Biochemist: The target is an antitoxin Xre-like helix-turn-helix domain-containing protein from Alteromonadaceae.

Target sequence: MTRHDRTVEQPEQFDTAQVAKTSLKVFFNICDKWGLNTDEALRLMGEPSRDTFTKWKQGGATKLTQDQLARVSITLGVYKALRLLFPTTEQAHGWINKPSTHFGGKPAREYFCIGNLTNMLDLRKYLDSVIHSN

Starting binder: DDFFELVGDDDKDAILVGLYLWWRADLDYLSEEAAEIIKKEIQDFIKKNKKSKDKKEFKKDLKELIKELRKIEKENQ

Predicted complex (target, then binder):
Amino acid sequence: MTRHDRTVEQPEQFDTAQVAKTSLKVFFNICDKWGLNTDEALRLMGEPSRDTFTKWKQGGATKLTQDQLARVSITLGVYKALRLLFPTTEQAHGWINKPSTHFGGKPAREYFCIGNLTNMLDLRKYLDSVIHSN
Amino acid sequence: DDFFELVGDDDKDAILVGLYLWWRADLDYLSEEAAEIIKKEIQDFIKKNKKSKDKKEFKKDLKELIKELRKIEKENQ
């Protein structure tokens, strides 16, 4: 018997619109800190229409899909892992942009922002392995 | 603090959701015991503070909670 894999949230305590609003606020703040462009952010969120994305930026979201919530969770997990691994904000936010041997000499940002869930999870799991290999 | 930089500090409902999102992002990467303790602490805090009236007291309790959760996370790394 394994743990239940992923229940993004328990619905009884939170308003759906508040979850969407807060999730997107966190996501866009992370994008800003990493310097991501609009196309990269779209790919991370599963490529919603540009009209939908514009409405999200204006605070108009009332609900996110489970896939979209998972993408925010993975993105936040990556952000937190980097902040744990590096002593300064500059190093943590900058690491995703630096060439990485693990990603074939390319920045992790390029790999992550392809936006398929496998790549996003691979980066999250890689960082977890680095944290635990002290 | 990273939590407040991402979530903001001016909307209690946003903070409560943000707190759940913050720790939910790591729960699959913590020991099962640590994850359950943290989940329970967050759920209890949310229940206690859904009708909290004092902004200053809420922020004080929140800072204490975050400190306690970070201690639990460190001890189970």

Structural biologist: All structures and binding effects here are computational predictions, not experimental measurements.

Biochemist: Round one mutates the binder with D10Y, L16M and D26N. Asp10 and Leu16 graze target Lys25 and Phe14 respectively, while Asp26 forms salt bridges with target Lys80 and Arg124. True or false: predicted binding falls below the starting design's.

Structural biologist: True, far below. Met16 packs on target Phe14, but Tyr10 finds no steady partner and Asn26 loses both bridges. Any of the three could be responsible.

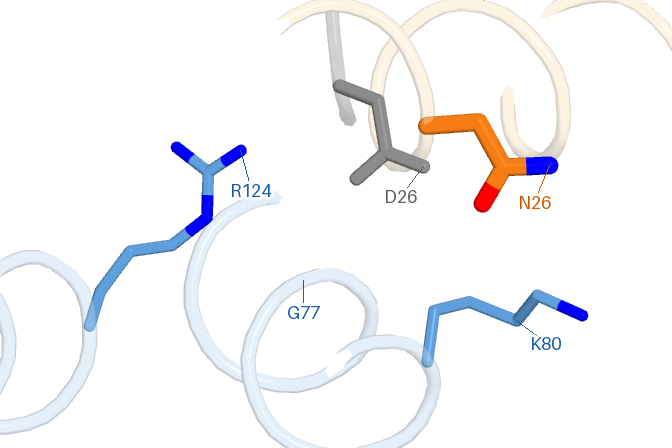
D26N near target Lys80 and Arg124, with the old side chain gray, the new one orange and target residues blue. Dashes in these pictures mark polar contacts in a single prediction; the text counts only contacts that most of the models share.

Biochemist: Next come L6A and A25L. Leu6, in helix 1, nestles against target Val26, Asn29, Ile30, Lys33 and Tyr79, and Ala25 against Leu76. What is the net predicted effect?

Structural biologist: A large loss. Ala6 keeps only target Tyr79, while Leu25 reaches Ser73, Ile74 and Arg124. Shrinking leucine probably leaves a greasy patch uncovered, though extra bulk at 25 may also hurt.

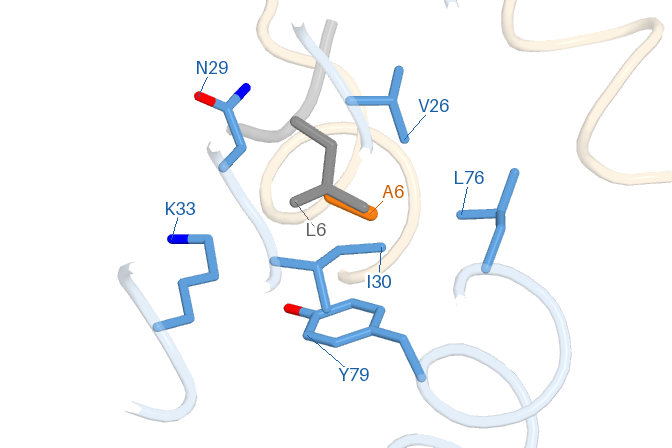
L6A among target Val26, Ile30 and Tyr79.

Biochemist: Now D26N, removing those salt bridges again, accompanies E32A, at a helix 3 position with no steady target contact. Is predicted binding preserved?

Structural biologist: Preserved and improved, making this the current lead. Asn26 hydrogen-bonds to target Arg124, and Ala32 makes no lasting contact. Neither earns sole credit, but the bridges look dispensable, which casts suspicion on round one's D10Y or L16M.

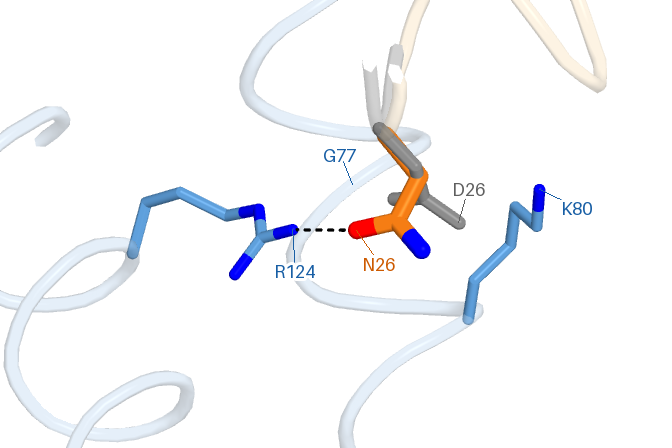
D26N beside target Gly77, Lys80 and Arg124.

Biochemist: Arg24 brushes target residues 7 to 9 and Ser73, while Asp28 has no steady partner. True or false: R24Q with D28E would cost predicted binding.

Structural biologist: False, it stays about level, and the current lead stands. Gln24 still only brushes the target and Glu28 stays free, so these conservative swaps probably disturb little.

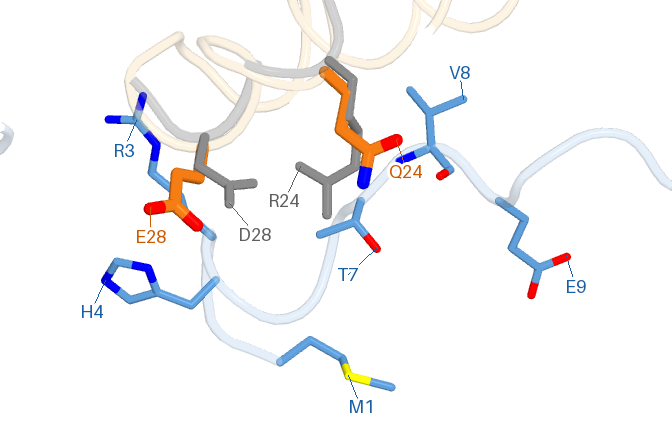
R24Q and D28E near target Thr7, Val8 and Glu9.

Biochemist: L6R alters the leucine on that greasy patch, and L21F one resting on target Thr22 and Ser23. Is predicted binding lost?

Structural biologist: Yes, it drops steeply, and the model cannot place the binder reliably. Burying arginine's charge is probably costly, and phenylalanine may crowd its site.

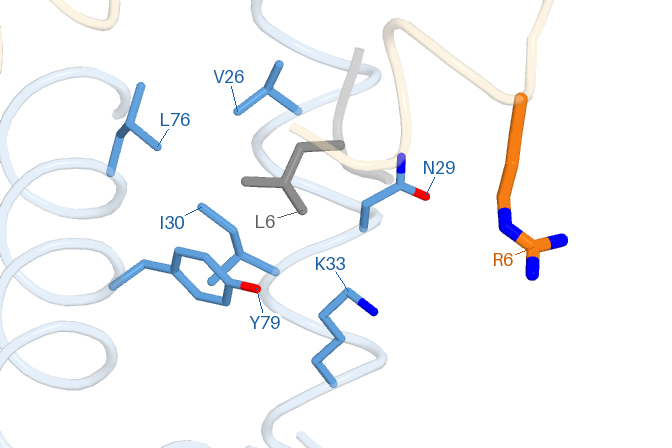
L6R laid onto the earlier pose, near target Val26, Ile30 and Tyr79.

Biochemist: Take G8E, W22Y and W23F. Gly8 skims target Lys25 and Trp23 skims Lys80. Trp22 lies against target Leu76 and Lys80, with a backbone hydrogen bond to the latter. True or false: modelled binding weakens.

Structural biologist: False, it strengthens, and all three enter the current lead. Glu8 hydrogen-bonds to target Asn29 and makes a backbone bond with Lys25, while Tyr22 and Phe23 keep the tryptophans' contacts. The loop's new bonds may explain the gain, but no mutation is isolated.

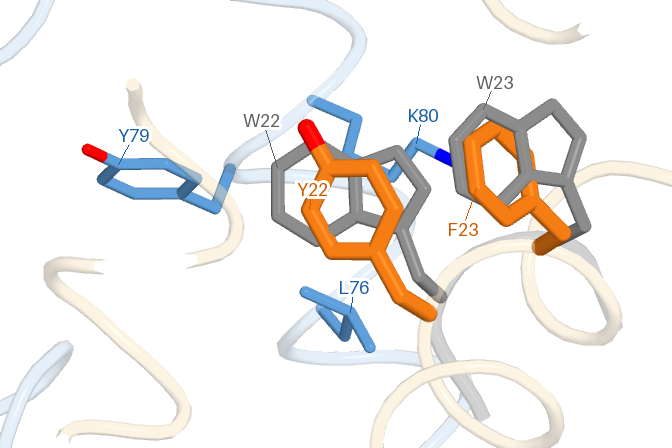
W22Y and W23F beside target Leu76, Tyr79 and Lys80.

Biochemist: In helix 3, Ile37 has no steady target contact, and Gln43 leans on target Pro11. What net effect is expected from I37L with Q43N?

Structural biologist: Essentially none, so the current lead stays. Neither new residue holds a contact, suggesting that touching target Pro11 from here matters little.

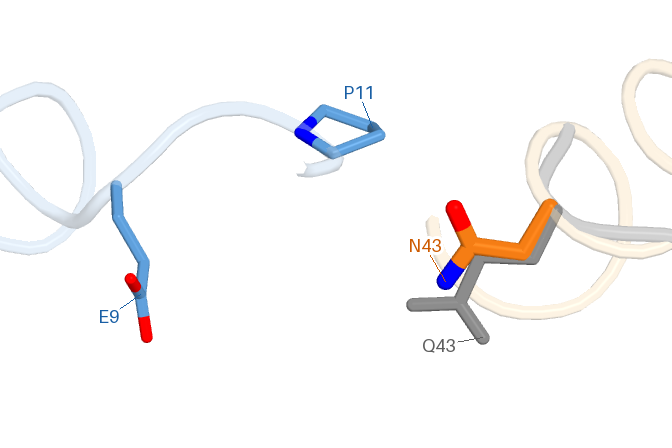
Q43N near target Glu9 and Pro11.

Biochemist: Then G18A, D28Y and Q43H. Gly18 just reaches target Thr22, Asp28 is free, and Gln43 meets Pro11. Does predicted binding hold?

Structural biologist: No, it falls sharply. His43 adds a hydrogen bond to target Glu9's backbone, while Ala18 and Tyr28 graze Leu76 and Arg6. However, the pose shifts and binder Asp2 loses target Tyr79. Added bulk may displace the binder.

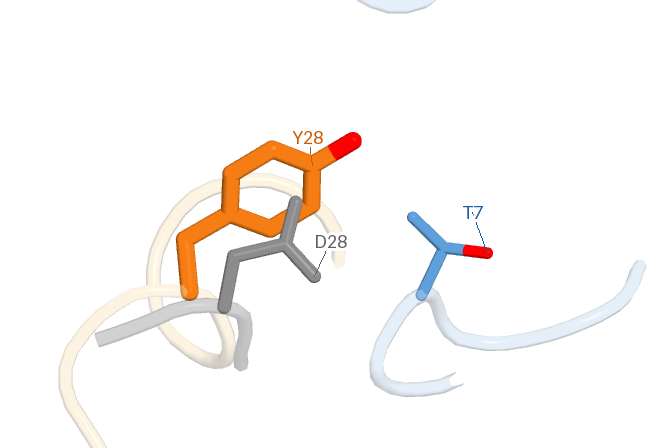
D28Y near target Thr7, with the old binder laid onto the new pose.

Biochemist: Q43N returns with A14T and V17I. Besides Gln43's Pro11 contact, Ala14 skims target Gln18 and Thr22, and Val17 fits against Phe14, Val19 and Thr22. True or false: these cost predicted binding.

Structural biologist: True, a great deal, and no convincing complex emerges. Since Q43N was tolerated earlier, I suspect the larger side chains at 14 or 17 overfill a snug face of helix 2.

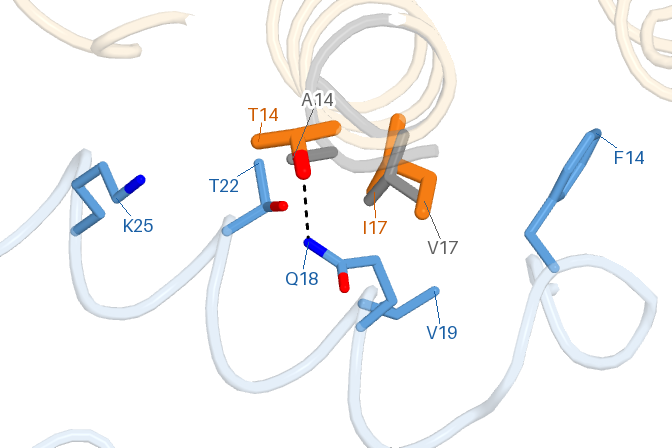
V17I and A14T near target Phe14, Gln18, Val19 and Thr22.

Biochemist: Tyr20 covers target Gln10, Pro11 and Phe14, while Ala32 has no steady partner. Is binding expected to be lost with Y20R and A32P?

Structural biologist: Yes, heavily. Arg20 keeps target Phe14 and bonds to Glu12's backbone, but leaves Gln10 and Pro11. The flat ring may suit this loop better, or Pro32, still without contacts, may strain helix 3.

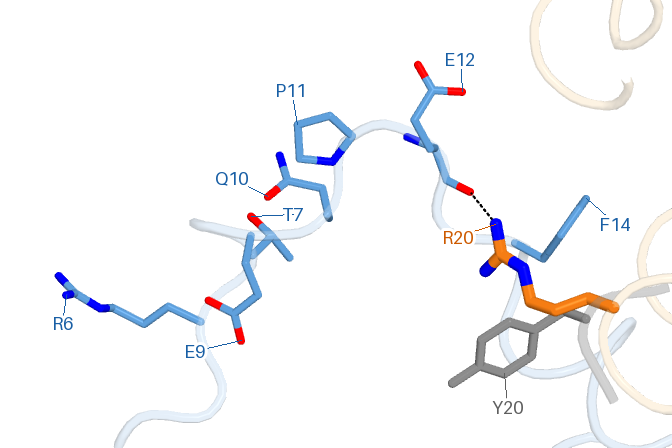
Y20R near target Gln10, Pro11, Glu12 and Phe14.

Biochemist: Consider E8L and L27F. Glu8 bonds to target Lys25 and Asn29, whereas Leu27 has no lasting contact. True or false: predicted binding trails the current lead's.

Structural biologist: True, by far, with no dependable binding position. Leucine's side chain cannot hydrogen-bond, which may matter, though Phe27 could also disturb the binder's own packing.

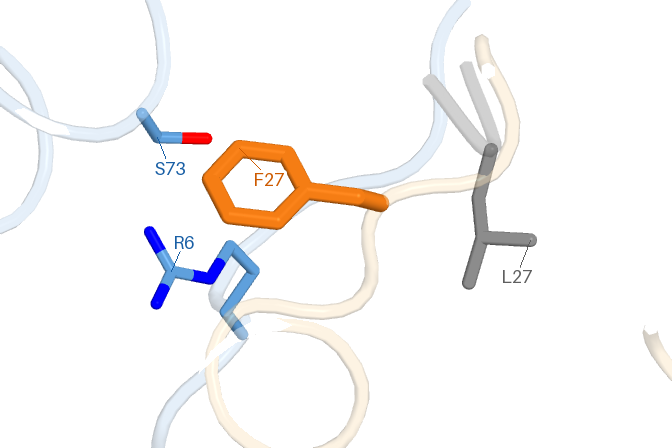
L27F laid onto the earlier pose, near target Arg6 and Ser73.

Biochemist: Neither Arg24 nor Leu27 steadily touches the target in the current lead. What is the net computed effect of R24F with L27V?

Structural biologist: A loss. The replacements make no steady contact either. Binder Lys74 and Gln77 leave target Leu84 and Ile131, but the contacts don't reveal why.

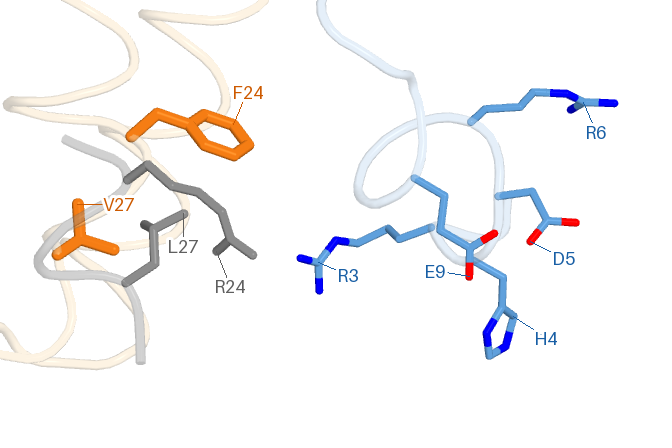
R24F and L27V near target Arg3, Arg6 and Glu9.

Biochemist: Asp2 hydrogen-bonds to target Tyr79 and pairs with Arg83, while Ala25 rests on Leu76. Is predicted binding preserved with D2Y and A25S?

Structural biologist: No, it is greatly reduced, and the binder's placement becomes uncertain. Tyrosine cannot form that salt bridge, and serine puts a hydroxyl beside a hydrophobic residue, so either could be responsible.

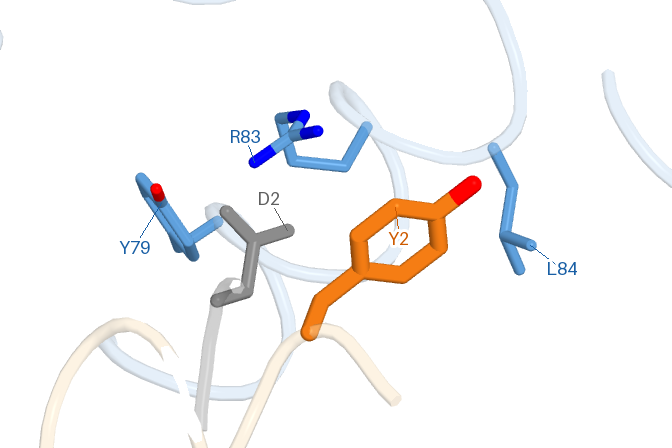
D2Y beside target Tyr79, Arg83 and Leu84.

Biochemist: Now L6F, F23L and K39M. Leu6 occupies its patch, Phe23 grazes target Lys80, and Lys39 is free. True or false: these would cost modelled binding.

Structural biologist: True, substantially. Leu23 and Met39 have no steady partners. Phe6 packs on the same target residues, but the pose shifts and binder Asp2 loses target Tyr79. The site may favor leucine's particular size and shape, although every substitution there comes with other mutations.

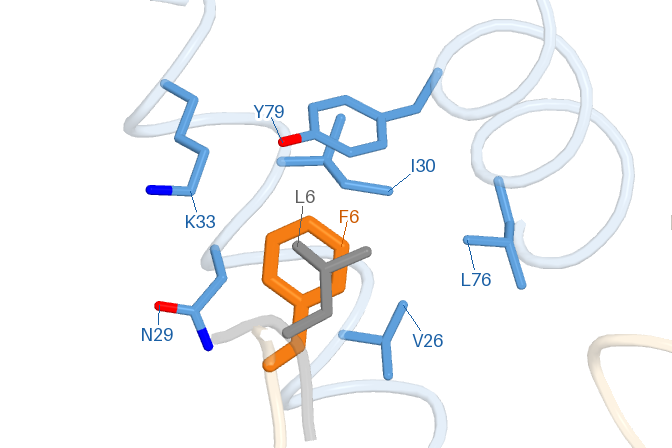
L6F among target Val26, Ile30 and Tyr79.

Biochemist: Asp28 is free, while Lys74 and Gln77 lie on target Leu84 and Ile131. Is predicted binding lost with D28H, K74Y and Q77F?

Structural biologist: Yes, it declines. Phe77 covers both hydrophobic residues, but Tyr74 only skims target Leu84, and His28 skims Arg6 and Arg124. Perhaps losing Asp28's charge near those arginines outweighs the new packing.

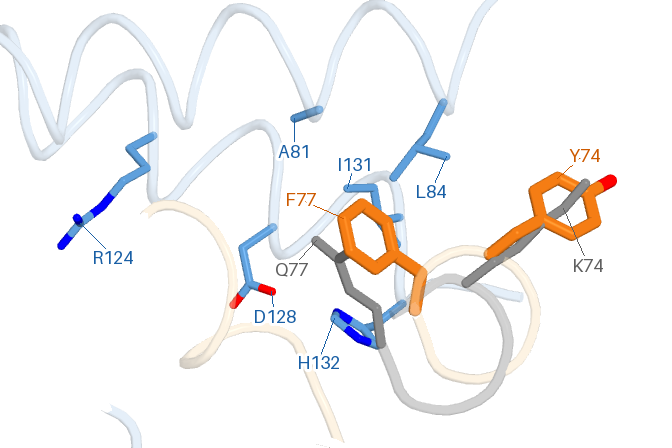
Q77F and K74Y near target Leu84 and Ile131.

Biochemist: Next, A14S and Y22F. Ala14 brushes target Gln18 and Thr22, and Tyr22 packs against Leu76 and Lys80. True or false: expected binding weakens.

Structural biologist: True, greatly. Ser14 hydrogen-bonds to target Gln18, while Phe22 keeps Lys80 but loses Leu76. Tryptophan and tyrosine both reach that leucine, so the longer side chains may matter, though polarity at 14 could also hurt.

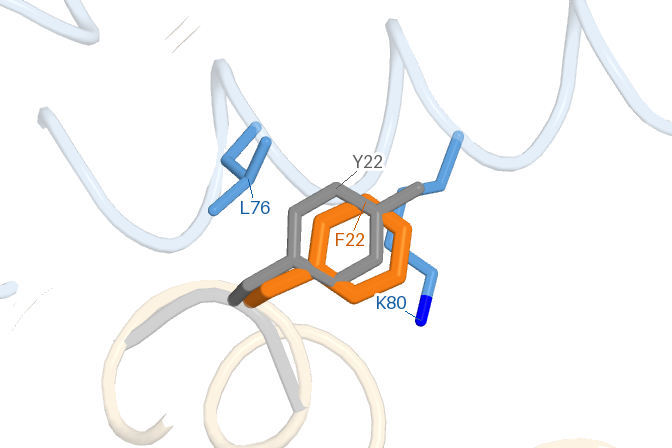
Y22F beside target Leu76 and Lys80.

Biochemist: Asp9 forms a salt bridge with target Lys25, and Tyr29 lies across Arg124 and Asp128. What net change is predicted for D9M with Y29R?

Structural biologist: A large loss. Met9 trades the bridge for packing on target Thr22 and Lys25. Arg29 pairs with target Asp128 but sits close to Arg124, likely causing repulsion, and binder Asp2 loses its contacts.

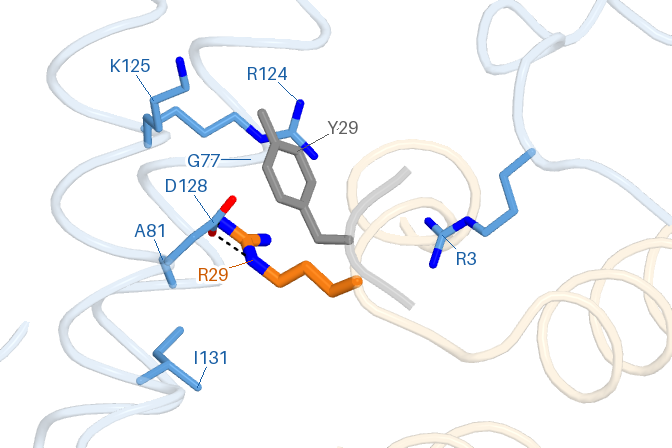
Y29R near target Arg124, Lys125 and Asp128.

Biochemist: Which design is best overall?

Structural biologist: Round six's, carrying G8E, W22Y, W23F, D26N and E32A. It has a confidently modelled interface and is predicted to bind far better than the start.

Its sequence: DDFFELVEDDDKDAILVGLYLYFRANLDYLSAEAAEIIKKEIQDFIKKNKKSKDKKEFKKDLKELIKELRKIEKENQ

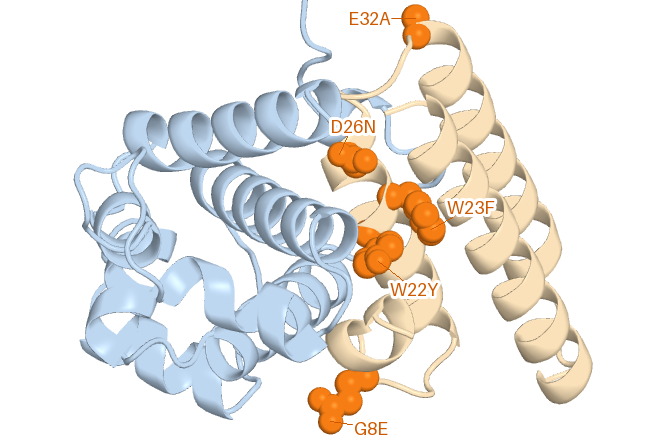
The final complex, with the target pale blue, the binder pale orange and side chains differing from the start as orange spheres.

Biochemist: So what does this target want?

Structural biologist: With the caveat that mutations come in groups, the predictions favor binder Leu6 against target Val26, Ile30 and Tyr79, flanked by acidic residues: Asp2 for target Arg83, Glu5 for Lys33, and Glu8 and Asp9 for Asn29 and Lys25.

Along binder helix 2, they favor small residues at 14, 18 and 25, with Val17 and Leu21 against target Thr22 and its neighbors. Tyrosines at binder positions 20, 22 and 29 cover target Phe14, Leu76 and Arg124 respectively, and neutral Asn26 suffices to bond with Arg124.

Conservative changes at binder positions 24, 28, 37 and 43 look tolerable. The predictions argue against resizing or charging position 6, crowding helix 2, removing the acids at 2, 8 and 9, or placing positive charge beside target Arg124.